# Nanobody variants against a phage N-6-adenine-methyltransferase

The target is a phage N-6-adenine-methyltransferase from Enterobacterales.

Target sequence: MKLQYLSIGKERGGNDNWQSPWSLFRGLNIEFSFTLDAAASADNALCPRFWTEEDDALKQDWCAESSIWCNPPYSQIPSFIEHAHKAVVTCFLIPVRTQAKWWLRLILMNPNAHEIRFLSRNVRFKAAPGTKQKRLNNRAPMACCVVIFRNVPRKGEIRQTVHCADTGLLLHVINRGSVSGRPTIYDAEVLDQVIDLYERKRATPKEIAERLKVPLRTVQRIAQRLA

Starting nanobody, numbered sequentially along the chain: QVQLVESGGGVVQPGRSLRLSCAASGFTFAKRVMGWYRQAPGKQRELVASITANGWFGYYADSVKGRFTISRDNSKNTMYLQMNSLKPEDTAVYYCAKAHGGLTNISKNVWGQGTQVTVSS

In silico complex, binder last:
């Protein structure tokens, strides 16, 4: 393992380290209702409950939590994933590293890994409200995915999907795995247009729906993740 | 110097409400997860509620969920705890904290002096 990169969602810039993937997290939190951020500090935690480096997540009781969000330090990804089967659900934000030893062993061959959600773009960071205005939205310098682990083994192949990096919404199914039903799939270009109008142009959901000829409920669902 | 000043405590009847405030200085308040704790006589100090730095998500202990609401105003460096439907069991000294580590490992937290809440008929 080379020198550890900054974790996705970790700081940039001197005295301000608030840059976190809040919109991706918010979108996933609607689905998973995370109870704990397993690898954080009081400055960058995405959950109101969290473990710090001093707490040492590797010595903590992951079984006590129902839903865990984890953006681990890159040098410690294998060690953190060893705990991923303990909570009812654990979501890892990690780089796509298909040639890393841990990718095959701890994800693809791991029966507790249920889904790989490839992200459509590099992960975006946003400054928290009330921080300096000149802070820009930045994107991670590498491709990332969200891997969903559960405390029960999967029954079939690992599910593989593509999700929007800015909202967490489903864009494409590569491999269904054992999941039945018909999931809602969003159009990537429509999503990009809604995000641009909502965030840059400050248009209301109603205005966006009229302009793009998209159902209002669809625009509202997208905007809920952007707030 | 980090300073935390709690206020808004008092004596109230069961079923009534109180709003606690925590005024913070000496650190970048807007960057930190903050928490409310309480300590009843003869008991350990326990986490009551916590809130993310941007105010988007809160956690509540089971004993207060649905009755208490945590909030913050980062422009005023102030955190609040709205306590509705108060019960005698809520009687305690309430503290706000700047967490050093995680919210359950409180050994290095910076604390205010606390504000007394007494719920009795």
């Amino acid at each position: 393992m080379k020198l550890q990169y900054l974790s996705i969602g970790k700081e940039r810039g001197g005295n301000d380290n608030w840059q976190s993937p809040w919109s991706l997290f918010r979108g996933l939190n609607i689905e998973f209702s995370f109870t704990l951020d397993a690898a954080a500090s009081a400055d960058n935690a995405l959950c109101p409950r969290f473990w710090t480096e001093e707490d040492d997540a590797l010595k903590q009781d992951w079984c006590a939590e129902s839903s865990i969000w984890c953006n681990p330090p890159y040098s410690q990804i294998p060690s953190f994933i060893e705990h991923a089967h303990k909570a009812v659900v654990t979501c890892f934000l990690i780089p796509v590293r298909t040639q890393a030893k841990w990718w095959l062993r701890l994800i693809l061959m791991n029966p507790n890994a249920h889904e790989i959600r490839f992200l459509s773009r590099n992960v975006r960071f946003k400054a928290a409200p009330g921080t300096k205005q000149k802070r820009l939205n930045n994107r991670a310098p590498m491709a990332c995915c969200v891997v969903i682990f559960r405390n029960v083994p999967r029954k079939g192949e690992i599910r593989q999907t593509v999700h929007c990096a800015d909202t967490g919404l489903l864009l494409h199914v590569i491999n269904r795995g054992s999941v039945s039903g018909r999931p809602t799939i969003y159009d990537a270009e429509v999503l990009d247009q809604v995000i641009d109008l909502y965030e840059r142009k400050r248009a209301t959901p109603k205005e966006i729906a009229e302009r793009l000829k998209v159902p209002l409920r669809t625009v509202q669902r997208i905007a809920q993740r952007l707030a | 110097q980090v300073q935390l000043v709690e206020s808004g405590g008092g004596v109230v009847q069961p079923g009534r409400s109180l709003r606690l405030s925590c005024a913070a200085s000496g650190f970048t308040f807007a960057k930190r997860v903050m928490g409310w704790y309480r300590q009843a006589p003869g008991k350990q100090r326990e986490l009551v509620a916590s809130i993310t730095a941007n105010g988007w998500f809160g956690y509540y202990a089971d004993s207060v969920k649905g009755r208490f609401t945590i909030s913050r105003d980062n422009s005023k460096n102030t955190m609040y705890l709205q306590m509705n439907s108060l019960k005698p069991e809520d009687t305690a000294v309430y503290y706000c904290a700047k967490a050093h580590g995680g919210l359950t490992n409180i050994s290095k937290n910076v604390w205010g002096q606390g504000t007394q809440v007494t719920v009795s008929s």

Nothing here is measured: all structures and effects on binding are a model's predictions.

## Arg32Tyr

Q: Does Arg32Tyr help or hurt predicted binding?

A: It helps, and this variant becomes the running best. In the binder's CDR1, Arg32 lies against target Asp43 and forms a salt bridge with it. Tyr32 gives up that charge pairing but touches both Ala42 and Asp43 of the target, while the binder's neighbouring Val33 stops packing against Ala42. A flat aromatic ring seems to suit this target loop better than a long, flexible cation, perhaps because a salt bridge contributes little when water competes for both partners.

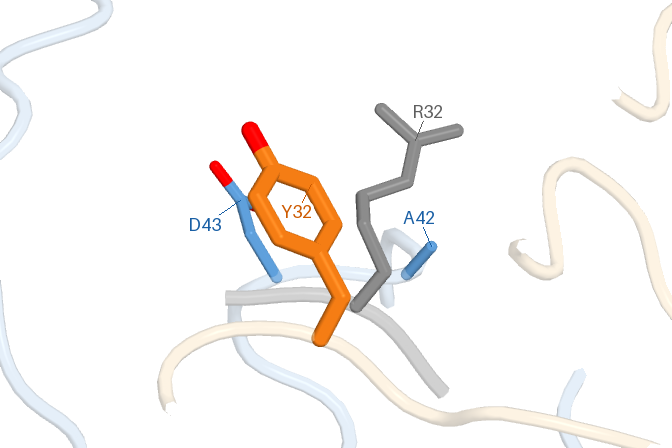
Arg32Tyr, with the old side chain in gray, the new one in orange and target Ala42 and Asp43 in blue. Each close-up shows one of several predicted models, with close polar atoms joined by dashes; a bond that most other predictions lack is treated as absent in the text.

## Trp56Tyr

Q: Is Trp56Tyr likely to strengthen binding?

A: No, it probably weakens it, so the running best keeps Trp56. This CDR2 tryptophan spans target Trp22, Arg26, Pro129 and Ala227. Tyrosine reaches only Arg26 and Ala227, and binder Thr52 also loses touch with target Trp22. With these neighbours, the smaller ring appears to leave useful nonpolar surface uncovered.

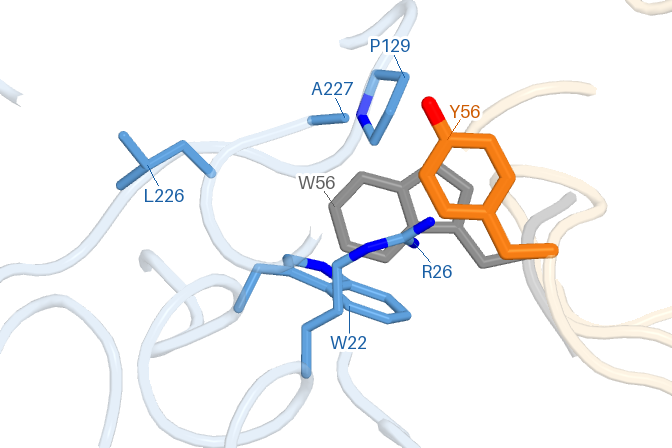
Trp56Tyr among target Trp22, Arg26, Pro129 and Ala227.

## Asn54Tyr

Q: Would you expect Asn54Tyr to make the nanobody a weaker binder?

A: Not weaker; it is predicted to be stronger, in fact, and Tyr54 joins Tyr32 in the running best. Asn54, in CDR2, rests against target Trp22 and Pro129. Tyrosine keeps both and extends to target Leu46 and Ala128, plausibly filling a largely nonpolar space that the short amide cannot.

Nearby binder residues adjust. Trp56 exchanges target Ala227 for Phe25, Phe57 exchanges target Trp22 for Cys47, and Thr52 comes away from target Trp22.

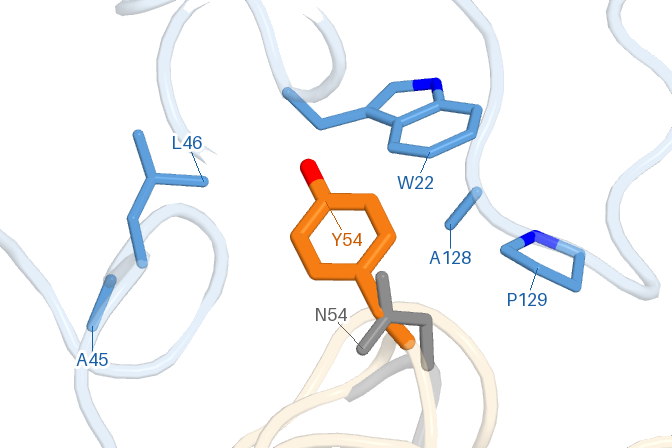
Asn54Tyr with target Trp22, Leu46, Ala128 and Pro129.

## Tyr32Met/Thr104Arg

Q: Does Tyr32Met/Thr104Arg strengthen the binder's hold on the target?

A: No, predicted binding gets much weaker, and neither mutation is kept. Met32 still lies against target Ala42 and Asp43, as the tyrosine does. In CDR3, Thr104 makes a hydrogen bond to target Asp55, whereas Arg104 only grazes Asp55 and Gln60. A positive charge near an aspartate thus does not guarantee a salt bridge. The lost hydrogen bond may account for the drop, but so may the lost ring, since neither mutation is tried alone.

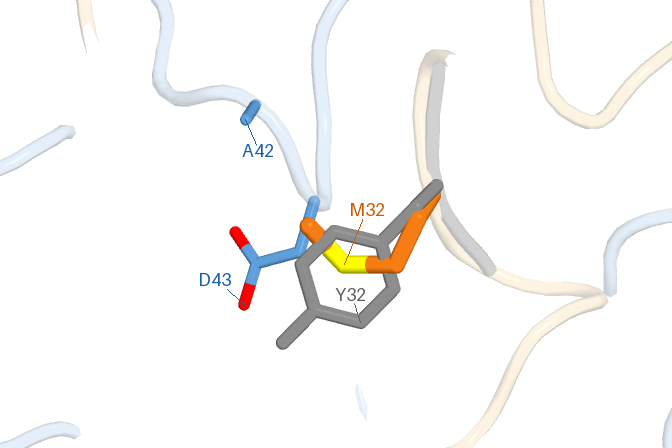
Tyr32Met beside target Ala42 and Asp43.

## Gly58Thr/Ala99Gln

Q: For binding to the target, is Gly58Thr/Ala99Gln an upgrade or a downgrade?

A: A large predicted downgrade, which leaves the running best unchanged. Gly58 in CDR2 just brushes target Pro48, and Ala99 in CDR3 is in light contact with target Ala42 and Phe50. The variant cannot be placed reliably on the target, so its contacts are unknown. Both mutations enlarge very small residues, and crowding or altered loop shapes are possible causes.

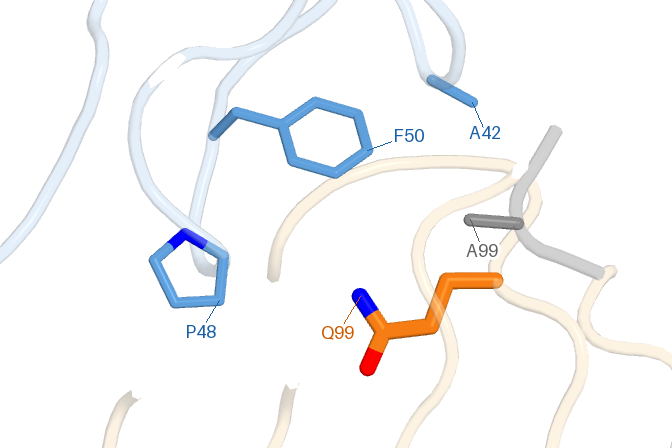
Ala99Gln with target Ala42, Pro48 and Phe50.

## Tyr32Gln/Gly102Pro

Q: Does Tyr32Gln/Gly102Pro help or hurt?

A: It hurts predicted binding badly, and the pair is dropped. In the running best, Tyr32 covers target Ala42 and Asp43, and the backbone of CDR3 Gly102 forms a hydrogen bond with target Asp55. The variant's modelled placement is too uncertain to show what survives. Glutamine removes the aromatic face, while proline restricts the backbone and lacks an amide hydrogen, so either could be responsible.

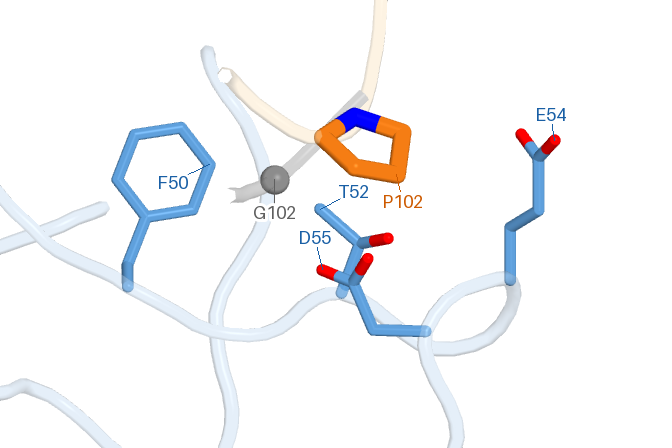
Gly102Pro with target Phe50, Thr52, Glu54 and Asp55.

## Gly58Thr

Q: Is Gly58Thr on its own likely to strengthen binding?

A: No, it is expected to weaken it greatly, so Gly58 stays. Threonine has the same marginal contact with target Pro48 as glycine, and the losses appear elsewhere. Binder Trp56 leaves target Phe25, binder Phe57 leaves target Cys47, and binder Asn74 loses its hydrogen bond to the backbone of target Pro129. Glycine may allow a CDR2 shape that a branched residue disfavors. This mutation could be enough to explain the Gly58Thr/Ala99Gln result, leaving the effect of Ala99Gln open.

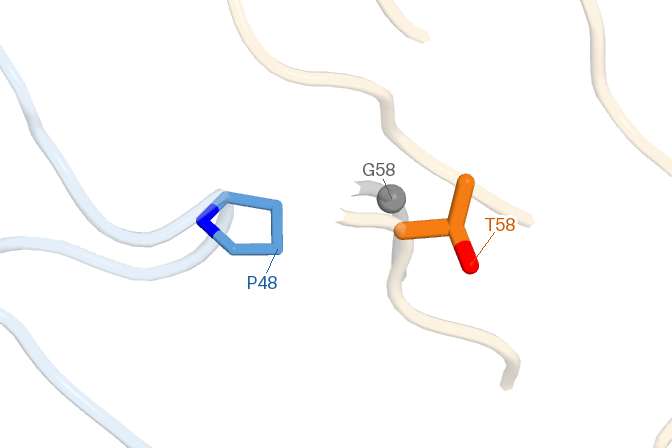
Gly58Thr next to target Pro48.

## Gly58Thr/His100Thr

Q: Might Gly58Thr/His100Thr make this a weaker binder?

A: Yes, a far weaker one by prediction, and the running best stands. Position 58 again only skims target Pro48. In CDR3, His100 lightly touches target Ala42 and Thr52, and Thr100 retains just the first of these.

Binder Tyr54 loses target Trp22, and binder Trp56 shifts from target Phe25 and Arg26 to Ala128 and Pro129. A new hydrogen bond from binder Lys31 to the backbone of target Asn15 evidently does not compensate. The pattern again suggests a disturbed CDR2.

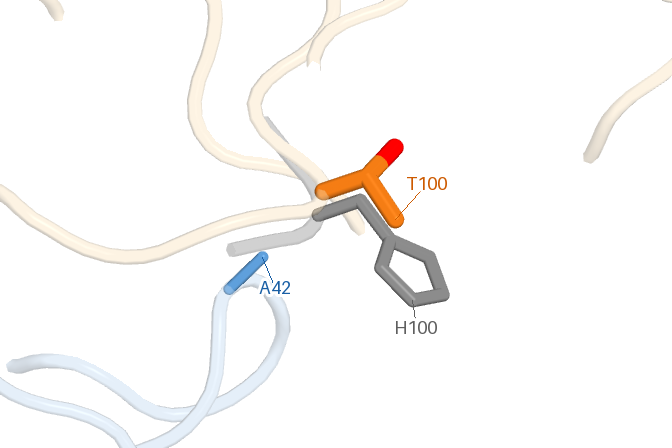
His100Thr, from the double variant, near target Ala42.

## Ala30Tyr/Thr104His

Q: Does Ala30Tyr/Thr104His tighten the binder's grip on the target?

A: No, computed binding becomes far weaker, and neither mutation goes forward. Ala30, in CDR1, sits at the edge of the target loop running from Ala128 to Thr131, while binder Thr104 supplies a hydrogen bond to target Asp55. No trustworthy arrangement emerges for the variant. Tyrosine might crowd the loop, or histidine might fail to replace the threonine's bond, but the two effects cannot be separated.

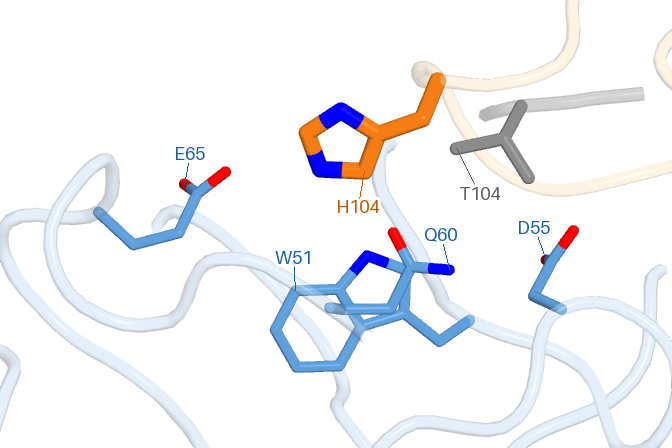
Thr104His with target Trp51, Asp55, Gln60 and Glu65.

## His100Thr

Q: Is His100Thr alone an upgrade or a downgrade for binding?

A: A steep downgrade in the prediction, so His100 remains. The only visible difference is that a glancing contact with target Thr52 disappears, while the one with target Ala42 persists. That does not explain so large an effect. Histidine may support the shape of CDR3 or offer a polar interaction beyond threonine's reach.

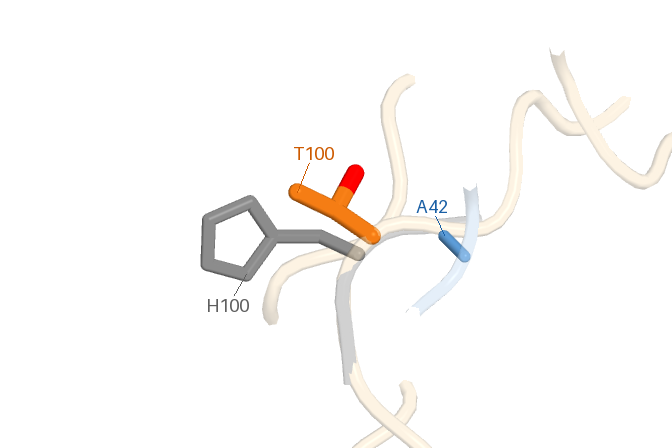
His100Thr near target Ala42.

## Trp56Asp

Q: Is Trp56Asp predicted to help or hurt?

A: It hurts a great deal and is not kept. Binder Trp56 lies against target Phe25 and Arg26, and aspartate replaces that packing with a salt bridge to Arg26. Binder Phe57 also loses target Asn29, and the hydrogen bond from binder Asn74 to the backbone of target Pro129 disappears. The new charge pair probably cannot repay the lost ring surface and the cost of stripping water from a carboxylate.

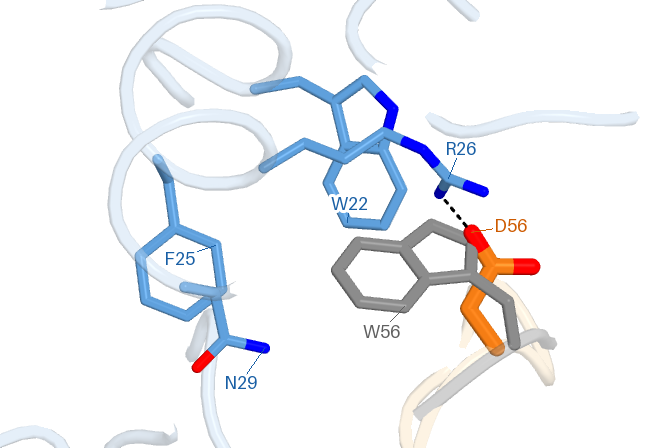
Trp56Asp with target Trp22, Phe25, Arg26 and Asn29.

## Tyr32Trp/Gly58Leu

Q: Is Tyr32Trp/Gly58Leu likely to improve binding?

A: No, it is predicted to weaken it sharply, and the running best is unchanged. Trp32 keeps the tyrosine's contact with target Ala42 but not with Asp43, and binder Val33 regains its packing against Ala42. Leu58, like glycine, hardly meets target Pro48. Meanwhile binder Tyr54 loses target Trp22, and binder Trp56 loses target Phe25 and Arg26. These CDR2 losses resemble those in the Thr58 variants, which casts suspicion on position 58 without clearing Trp32.

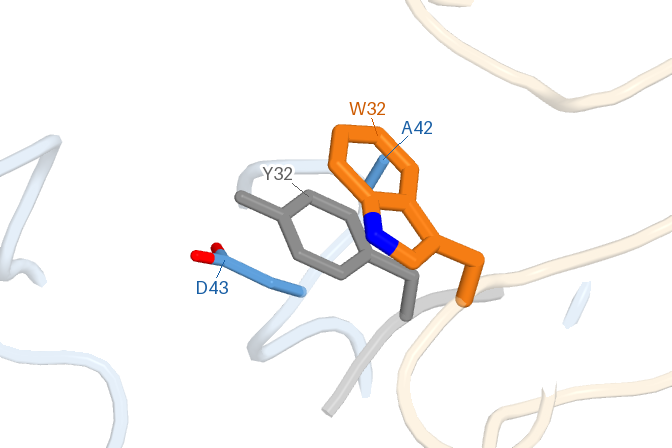
Tyr32Trp beside target Ala42 and Asp43.

## Trp56Tyr/Phe57Leu

Q: Would Trp56Tyr/Phe57Leu leave the nanobody a weaker binder?

A: No, it is modelled as a stronger one, and both mutations enter the running best. Beforehand, binder Trp56 contacts target Phe25 and Arg26, and binder Phe57 contacts target Phe25, Asn29, Cys47 and Pro48. Afterwards, Tyr56 merely brushes target Pro129, and Leu57 settles against target Trp22. Binder Tyr54 gains target Ser20 and gives up Pro129.

These positions now touch less of the target, so the gain may reflect a better fit of CDR2 around target Trp22. Trp56Tyr alone is unfavorable in the earlier design with Asn54 and Phe57, suggesting that its effect depends on its neighbours or that Leu57 outweighs it.

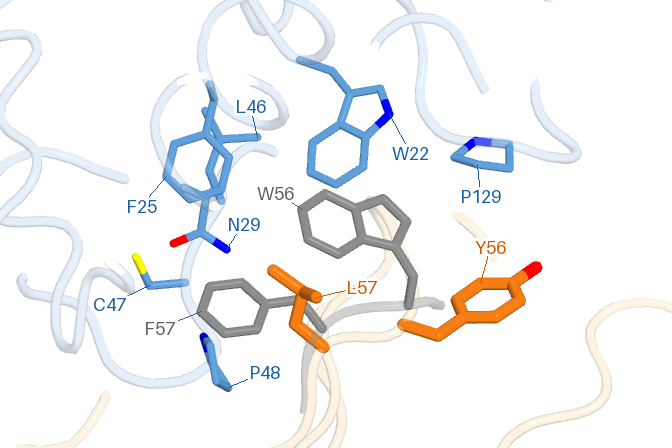
Trp56Tyr/Phe57Leu with target Trp22, Phe25, Asn29, Cys47, Pro48 and Pro129.

## Leu57Phe

Q: Does Leu57Phe strengthen how the binder holds onto the target?

A: No, predicted binding gets weaker, so Leu57 is retained. The restored phenylalanine lies against target Phe25 and Pro48 instead of Trp22. Binder Thr52, Tyr54 and Tyr56 pick up target Leu46, Pro129 and Trp22, respectively, while binder Lys108 stops packing against target Glu54. This reversal isolates position 57: alongside Tyr56, leucine is preferred despite the contacts phenylalanine adds. Its compact side chain may simply fit target Trp22 more comfortably.

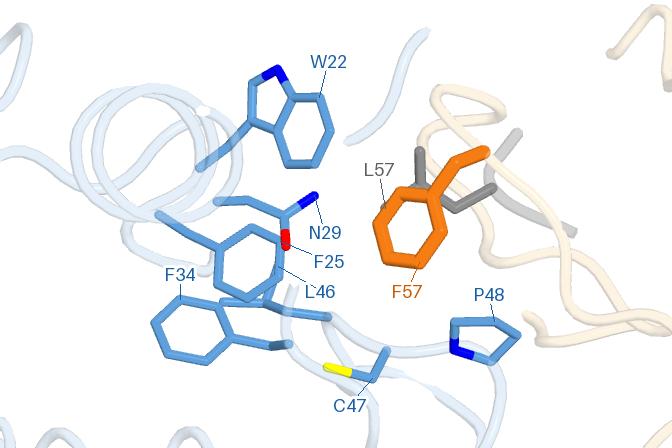
Leu57Phe with target Trp22, Phe25, Leu46 and Pro48.

## The resulting design

The best design overall is Arg32Tyr/Asn54Tyr/Trp56Tyr/Phe57Leu. It is predicted to bind far better than the starting nanobody, and its interface is modelled with confidence.

Final sequence: QVQLVESGGGVVQPGRSLRLSCAASGFTFAKYVMGWYRQAPGKQRELVASITAYGYLGYYADSVKGRFTISRDNSKNTMYLQMNSLKPEDTAVYYCAKAHGGLTNISKNVWGQGTQVTVSS

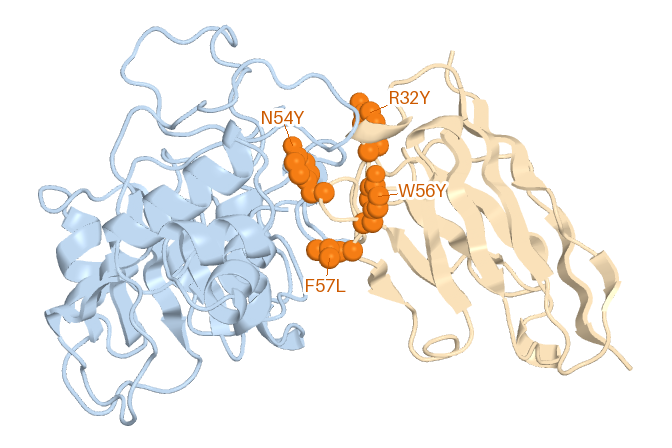
The whole final complex, with the target pale blue, the binder pale orange and the side chains that differ from the start as orange spheres.

## What this target wants from a binder

In CDR1, the predictions favor tyrosine at binder position 32, covering target Ala42 and Asp43, next to a backbone hydrogen bond between binder Val33 and target Ala42.

In CDR2, they favor a ring at 54 and, alongside Tyr56, an aliphatic leucine at 57, both touching target Trp22. In the final model, binder Tyr54 also contacts target Ser20, Asn44, Leu46, Ala127 and Ala128, with hydrogen bonds to the backbone of Lys126 and Ala128. Binder Ser50, Thr52 and Tyr59 gather around target Pro48.

In CDR3, polar and basic side chains meet target Glu54: binder His100 forms a hydrogen bond with it in the final model, and binder Lys108 a salt bridge. Binder Leu103 rests against target Arg49.

The predictions argue against enlarging the binder's Gly58, swapping its His100 for threonine, or trading ring packing for a salt bridge at 32 or 56. Its Ala30, Ala99, Gly102 and Thr104 also look safer left alone, although that evidence comes only from paired mutations.